# An antibody Fv against a P-II nitrogen regulator

A phenylalanine sits on one helix of our target, offering an aromatic surface amid charged and polar side chains. The protein is a P-II family nitrogen regulator from Lachnospiraceae, and our binder is an antibody Fv. Every structure here comes from a model, and every effect on binding is predicted from those structures, with nothing measured.

Here is the target: MKKLTVIVKPANREDVIDIMESCAVYGVMETDITGYGNQKGYRVMYRGTMSGPNVLMKCKFETVGDDKTIEVLKGFLEKKLCTGNIGDGKIFVEKVADVIRVRTGQRGEEAL

And here is our starting design: VH: EVQLQQSGAELVRPGALVKLSCKASGFTLTDVVIHWVKQRPEQGLELIGWINPRFDLIIYDPKFQDKASITADTSSNTAYLQLSSLTSEDTAVYYCARQKGKVIDYWGQGTTLTVSS VL: DIKMTQSPSSMSASLGESVTITCKASRDIDGNLSWYQQKPWKSPKTLIYYASRLADGVPSRFSGSGSGQDYSLTISSLESDDTATYYCLQRAAVSSTFGSGTKLELK

Structure prediction before any mutation:
Amino acid sequence: MKKLTVIVKPANREDVIDIMESCAVYGVMETDITGYGNQKGYRVMYRGTMSGPNVLMKCKFETVGDDKTIEVLKGFLEKKLCTGNIGDGKIFVEKVADVIRVRTGQRGEEAL
Amino acid sequence: EVQLQQSGAELVRPGALVKLSCKASGFTLTDVVIHWVKQRPEQGLELIGWINPRFDLIIYDPKFQDKASITADTSSNTAYLQLSSLTSEDTAVYYCARQKGKVIDYWGQGTTLTVSS
Amino acid sequence: DIKMTQSPSSMSASLGESVTITCKASRDIDGNLSWYQQKPWKSPKTLIYYASRLADGVPSRFSGSGSGQDYSLTISSLESDDTATYYCLQRAAVSSTFGSGTKLELK
């Protein structure tokens, strides 16, 4: 079992959902996040000056699945999201030792 | 009106190559996933693979990885299934089907392929 | 890959009877299962999606149920037009898997 996390610009939200549905990935957690880094974001005008940190709005998607589905999803997201530009996003893939569905007590891939 | 119009029946020799077509009308091919399904005579349904034409994402079932090539031409709103190194085991009806969202909701009429010497 | 075990492989029944066809998945598919009807020489037609949702234009005598690994298609008040082969399909993994089919014949 593997966990995939992908962090993208808000403009890519619907494309990520479409790709996930194509791969039969429906159990997805989505989180709006803020990031700080080298990319420009919005800043706040205060008394006629730019102030505050550069803030970048991102969407984070997380899902757990079997190795084959996650490898396919990773490849598809990588292919679609790559524009060669800063802000294309990041994909993280992690090994997952166990998953438990609390309602039923199912474990491993049966709990997905 | 939603339609998937498949190409006509094919009679081919072993070792040949064939390209089957599935033309969509009533919707844009880039809004859906197209599945290709094989059904041998008196047999069940078997997934060959699928394509998401919007992103050019393609998956093959391992049984068909070296047999099938799935493509799409978005300008003609048409998906294609190419089969190579044909044998009698490839004699079947081939369906295309669309997936919209989570659901495979519409099937083409099928194309009969007969491989005989 | 997710294996689908469909049973029975064939059955006969009389007009007006009720029949049940089952599919068991090799793992939990969380209701990501559809049922199809294929009449002789025709392409498949969608009956049920997401385990229990009737497709448009399908008579209510068709019903789907199940969860986890176990799913059923029930056809009540059988009509002669129900002579067909019925297939389940899972879409809980990147590769779809069909059940082997159930051929239903009316006596």

Numbering runs sequentially along each chain. Binder residues carry the label VH or VL, and unlabelled ones belong to the target. We compare each variant with the running best, beginning with the starting design.

## 1. VH Val33 and VL Asp28

We begin with threonine in place of VH Val33, which rests against Ser22 from CDR-H1, and asparagine in place of VL Asp28, which forms a salt bridge from CDR-L1 to Arg101.

The variant ranks better and becomes the running best. The threonine, similar in shape to valine, hydrogen-bonds to Ser22. The asparagine bonds to the backbone of Glu110 and Leu112, while VL Asp30 takes over the salt bridge. These polar contacts plausibly help, though we cannot credit either mutation alone.

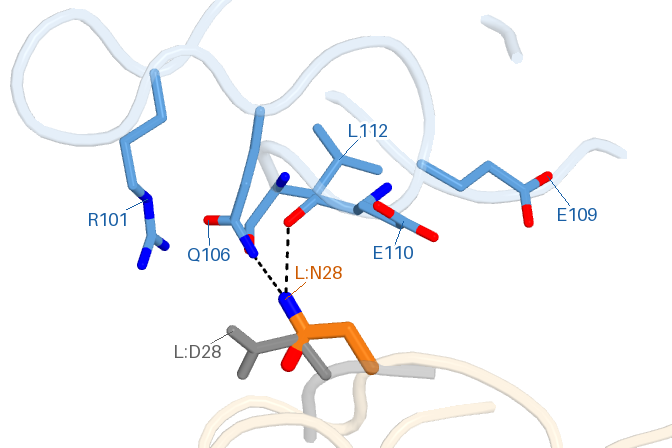
Asparagine (orange) in place of VL Asp28 (gray), with target residues including Arg101, Glu110 and Leu112 in blue. Dashes in these pictures mark polar contacts in a single prediction; a bond that most other predictions lack is treated as absent in the text.

## 2. VH Ile59 and VL Ala93

Next comes leucine in place of VH Ile59, which lies against Val72 and Phe76 from CDR-H2, with methionine in place of VL Ala93, a CDR-L3 residue that only grazes the target.

The modelled interface improves, so we keep both. Leucine meets the same partners as isoleucine, and methionine reaches Asp66. Either a better hydrophobic fit or the added contact could be responsible.

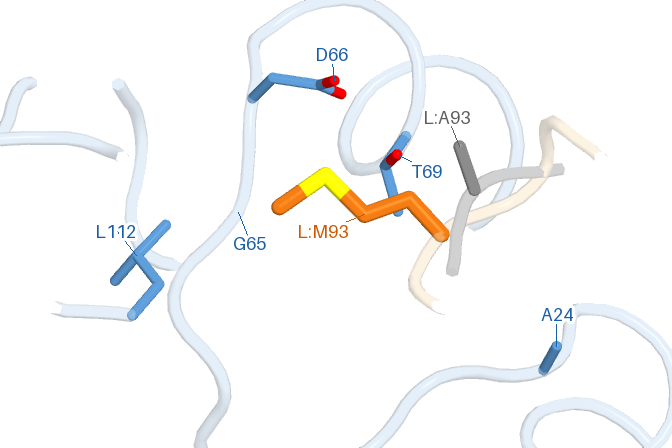
Methionine in place of VL Ala93, near Ala24, Asp66 and Thr69.

## 3. VH Thr28

Now consider serine in place of VH Thr28, a CDR-H1 residue without lasting target contact.

The ranking hardly moves, and the running best stays. Serine finds no partner either, so the missing methyl group probably goes unnoticed.

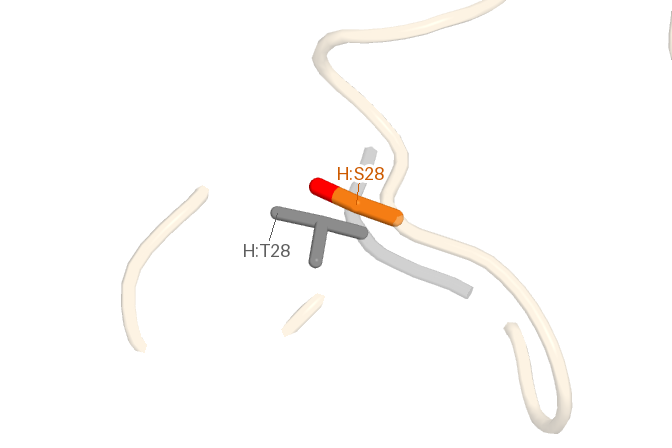
Serine in place of VH Thr28, with no target residue near enough to draw.

## 4. VH Leu59

Here we have isoleucine in place of VH Leu59, which touches Val72 and Phe76.

This variant is predicted to bind more weakly, and leucine stays. Isoleucine reaches the same residues, so contacts alone don't explain the difference. Its earlier branching may fit less comfortably, which suggests that leucine contributed to the gain in variant 2.

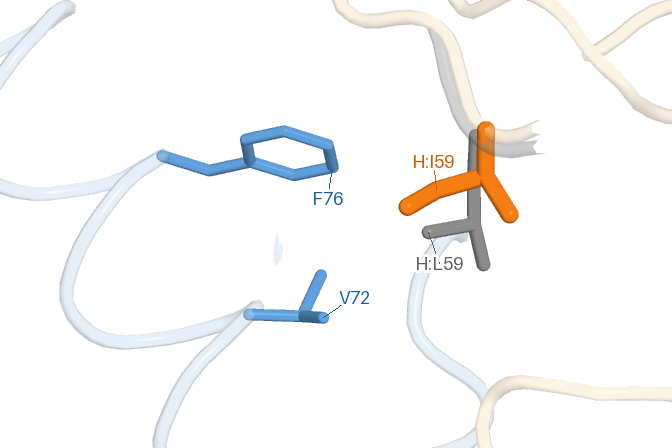
Isoleucine in place of VH Leu59, beside Val72 and Phe76.

## 5. VH Lys102 and VL Met93

Take isoleucine in place of VH Lys102, which leans on Glu21 and Tyr26 from CDR-H3, together with alanine in place of VL Met93, which touches Asp66.

Predicted binding is essentially unchanged, and neither is kept. Isoleucine still meets Tyr26, while alanine merely brushes the surface. Tyr26 may simply need a stretch of hydrocarbon, which lysine and isoleucine both supply.

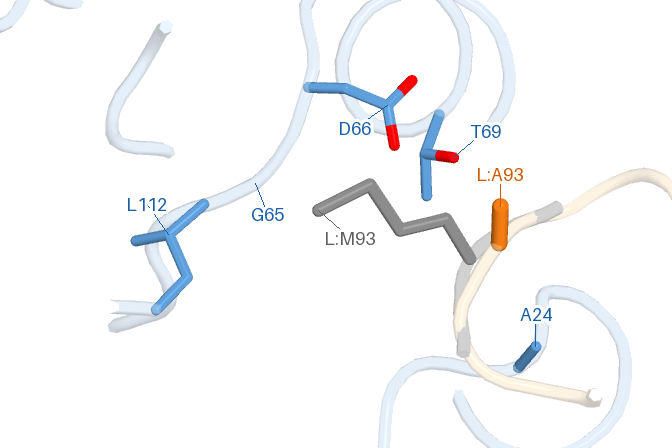
Alanine in place of VL Met93, near Ala24, Asp66 and Thr69.

## 6. VH Leu57

Back in CDR-H2, we look at asparagine in place of VH Leu57, which contacts Ile19, Phe76 and Lys79.

The design is predicted to bind more tightly and becomes the running best. Asparagine gives up Ile19, stays against Phe76 and hydrogen-bonds to Lys79, which also gains a bond to the backbone of VH Phe55. An amide likely suits this border between an aromatic ring and a charged group.

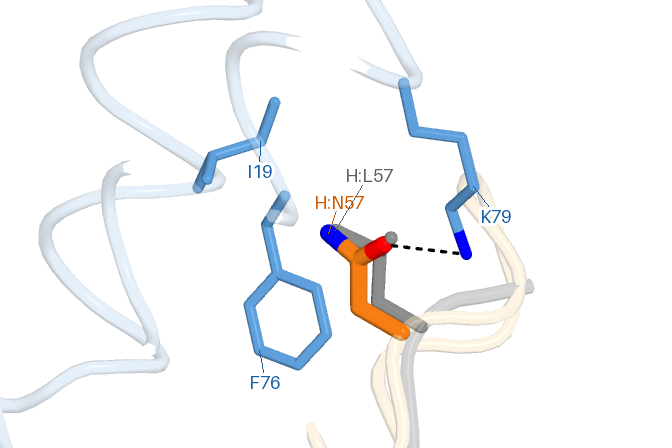
Asparagine in place of VH Leu57, with Ile19, Phe76 and Lys79.

## 7. VL Arg91

What about phenylalanine in place of VL Arg91? This CDR-L3 arginine touches Ala24 and hydrogen-bonds to the backbone of Glu21 and Ser22.

The modelled interface deteriorates sharply, so arginine remains. Phenylalanine makes a backbone hydrogen bond to Tyr26, but the arginine's bonds disappear, as does one from VH Gln99 to Glu21. Carbonyls near the end of a helix welcome hydrogen-bond donors, and a phenyl ring has none, which probably explains the loss.

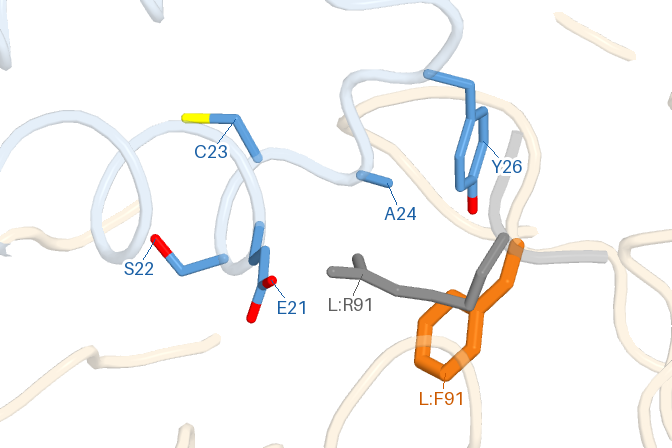
Phenylalanine in place of VL Arg91, near Glu21, Ser22, Ala24 and Tyr26.

## 8. VH Phe55 and VL Arg91

This variant has leucine in place of VH Phe55, whose ring lies across Asp15, Asp18, Ile19 and Lys80. It also has threonine in place of VL Arg91, the partner of the Glu21 and Ser22 backbone.

It ranks far worse, and we discard it. Leucine loses Asp15, and threonine, apparently too short to reach that backbone, scarcely meets Ala24. Hydrogen bonds from VH Thr33 to Ser22 and VH Asn52 to Asp18 vanish too. Losing the arginine could explain much of this, so leucine's share is uncertain.

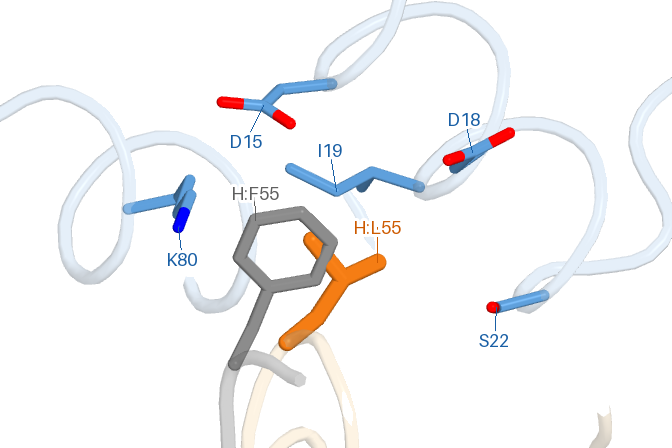
Leucine in place of VH Phe55, with Asp15, Asp18, Ile19 and Lys80.

## 9. VH Leu59 and VL Val94

We pair isoleucine in place of VH Leu59, now touching Val72, with leucine in place of VL Val94, which sits among Cys23, Lys68, Thr69 and Val72.

The ranking is about level, and the running best holds. Isoleucine contacts Phe76 instead. The new leucine loses Lys68, but CDR-L3 gains backbone-to-backbone bonds with Cys23 and Ala24. Isoleucine's earlier cost does not show here, and the contacts don't settle why.

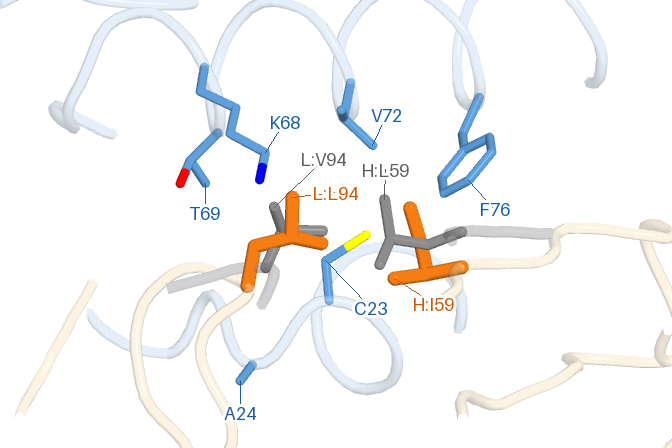
Leucine in place of VL Val94 and isoleucine in place of VH Leu59, with Cys23, Thr69, Val72 and Phe76.

## 10. VL Asp30 and VL Val94

Now glycine in place of VL Asp30, the salt-bridge partner of Arg101, accompanies leucine in place of VL Val94, the residue between Cys23 and Val72.

We see no real predicted change and carry neither forward. The salt bridge goes, along with the contacts of VL Asn28, while the backbone bonds to Cys23 and Ala24 reappear. Either gains offset losses, or these CDR-L1 contacts count for little.

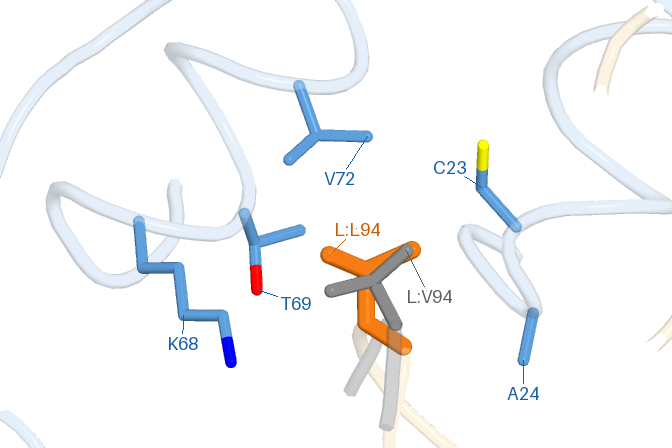
Leucine in place of VL Val94, with Cys23, Ala24, Thr69 and Val72.

## 11. VH Lys102 and VL Asn28

Consider isoleucine in place of VH Lys102, beside Tyr26, plus aspartate in place of VL Asn28, which bonds to the backbone of Glu110 and Leu112.

The variant ranks much the same and is set aside. Isoleucine keeps the Tyr26 contact, and aspartate turns to Arg101 and Gln106, seemingly an even trade. That hints that threonine mattered more in variant 1, without isolating it.

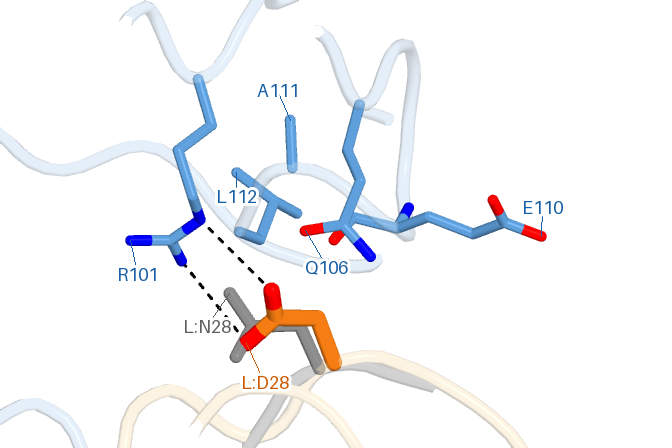
Aspartate in place of VL Asn28, near Arg101, Gln106, Glu110 and Leu112.

## 12. VH Arg54 and VH Lys102

Here the mutations are glutamine in place of VH Arg54, which forms a salt bridge from CDR-H2 to Asp18, and arginine in place of VH Lys102, against Tyr26.

Predicted binding holds steady, as does the running best. Glutamine hardly reaches Asp18, and the new arginine lies on Tyr26. The salt bridge appears dispensable, perhaps because water competes for both charges.

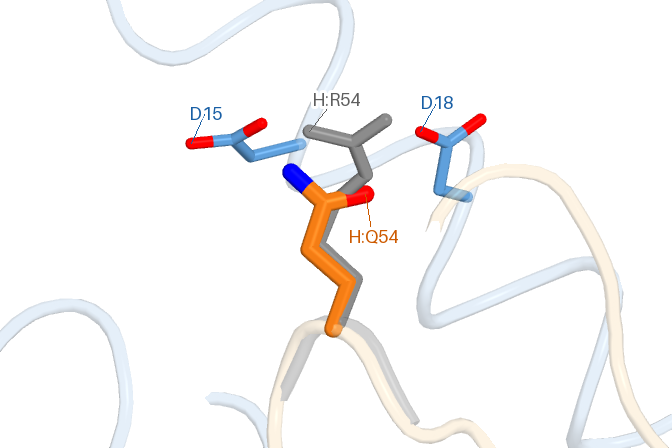
Glutamine in place of VH Arg54, near Asp15 and Asp18.

## 13. VL Val94

We now examine leucine in place of VL Val94 by itself. The valine contacts Cys23, Lys68, Thr69 and Val72.

The modelled interface is no better or worse, so valine stays. Backbone bonds to Cys23 and Ala24 form again, while VL Asn28 lets go of Glu110 and VL Arg91 of Glu21. The site seems to accept either aliphatic residue through small rearrangements.

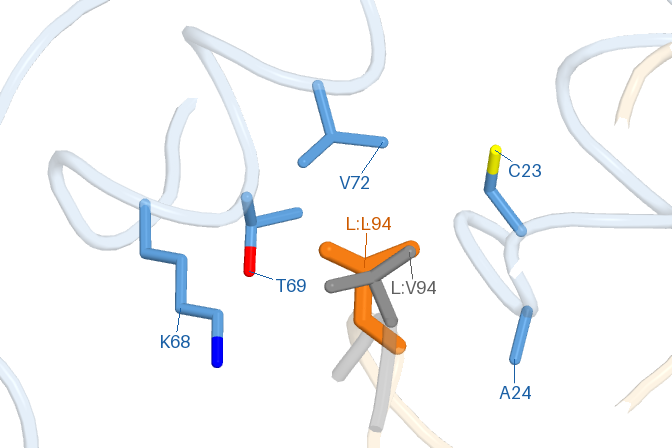
Leucine in place of VL Val94, among Cys23, Lys68, Thr69 and Val72.

## 14. VH Phe55 and VL Arg27

Take aspartate in place of VH Phe55, which covers Asp15, Asp18, Ile19 and Lys80, with leucine in place of VL Arg27, which skims Asp66 and Glu109 from CDR-L1.

The pair is predicted to bind much more weakly and is dropped. Aspartate gains a salt bridge to Lys80, but abandons Ile19 and brings negative charge close to Asp18. Leucine makes almost no contact. Repulsion and lost packing are the likelier causes, although the mutations are not separated.

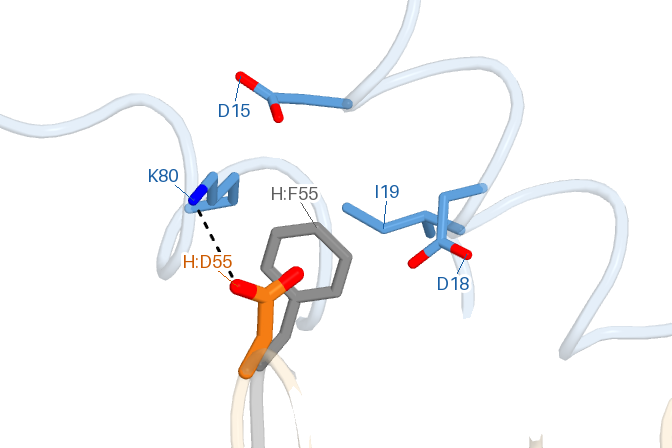
Aspartate in place of VH Phe55, with Asp15, Asp18, Ile19 and Lys80.

## 15. VL Met93

Now we isolate alanine in place of VL Met93, the residue resting on Asp66.

The ranking is essentially unmoved, and we keep methionine. Alanine makes only glancing contact, while VL Arg27 gains a salt bridge to Asp66. Methionine appears optional, again pointing to VH Leu59 as the useful mutation in variant 2.

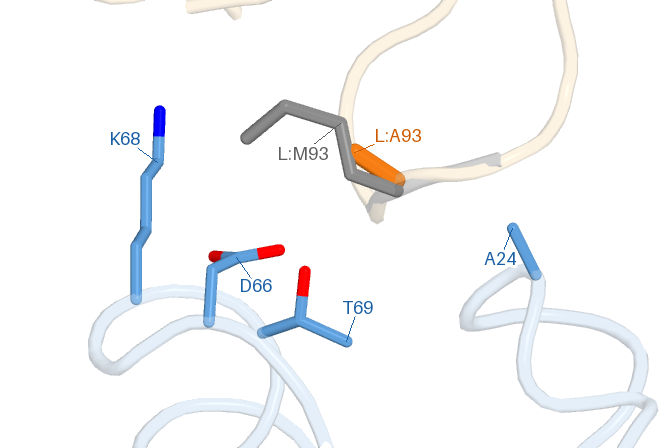
Alanine in place of VL Met93, near Ala24, Asp66, Lys68 and Thr69.

## What this target wants

The best design overall is variant 6, which ranks far better than the start and has a confidently predicted interface. It carries VH Thr33, VH Asn57, VH Leu59, VL Asn28 and VL Met93.

Its sequence is: VH: EVQLQQSGAELVRPGALVKLSCKASGFTLTDVTIHWVKQRPEQGLELIGWINPRFDNILYDPKFQDKASITADTSSNTAYLQLSSLTSEDTAVYYCARQKGKVIDYWGQGTTLTVSS VL: DIKMTQSPSSMSASLGESVTITCKASRNIDGNLSWYQQKPWKSPKTLIYYASRLADGVPSRFSGSGSGQDYSLTISSLESDDTATYYCLQRAMVSSTFGSGTKLELK

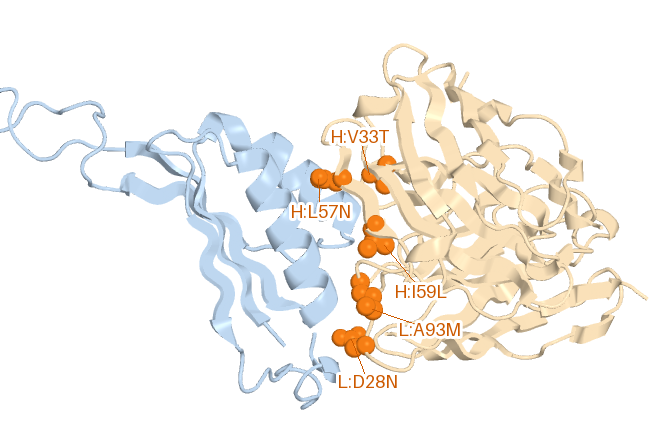
The final complex, target in pale blue and binder in pale orange, with side chains that differ from the start as orange spheres.

The predictions favor hydrogen-bond donors around Glu21 and Ser22, above all the long reach of VL Arg91, with VH Thr33 and VH Asn52 also bonding to Ser22. They favor hydrophobic cover for Ile19, Phe76 and Val72, supplied by VH Phe55, VH Trp50, VH Leu59 and valine or leucine at VL 94. Beside Lys79, they prefer an amide at VH 57 to leucine.

There seems to be more freedom at VH 28, VH 54, VH 102, VL 28, VL 30 and VL 93, and the salt bridges tested appear to add little. What the predictions advise against is a short or nonpolar side chain at VL 91 and, less certainly, giving up the ring at VH 55, especially for a negative charge beside Asp18.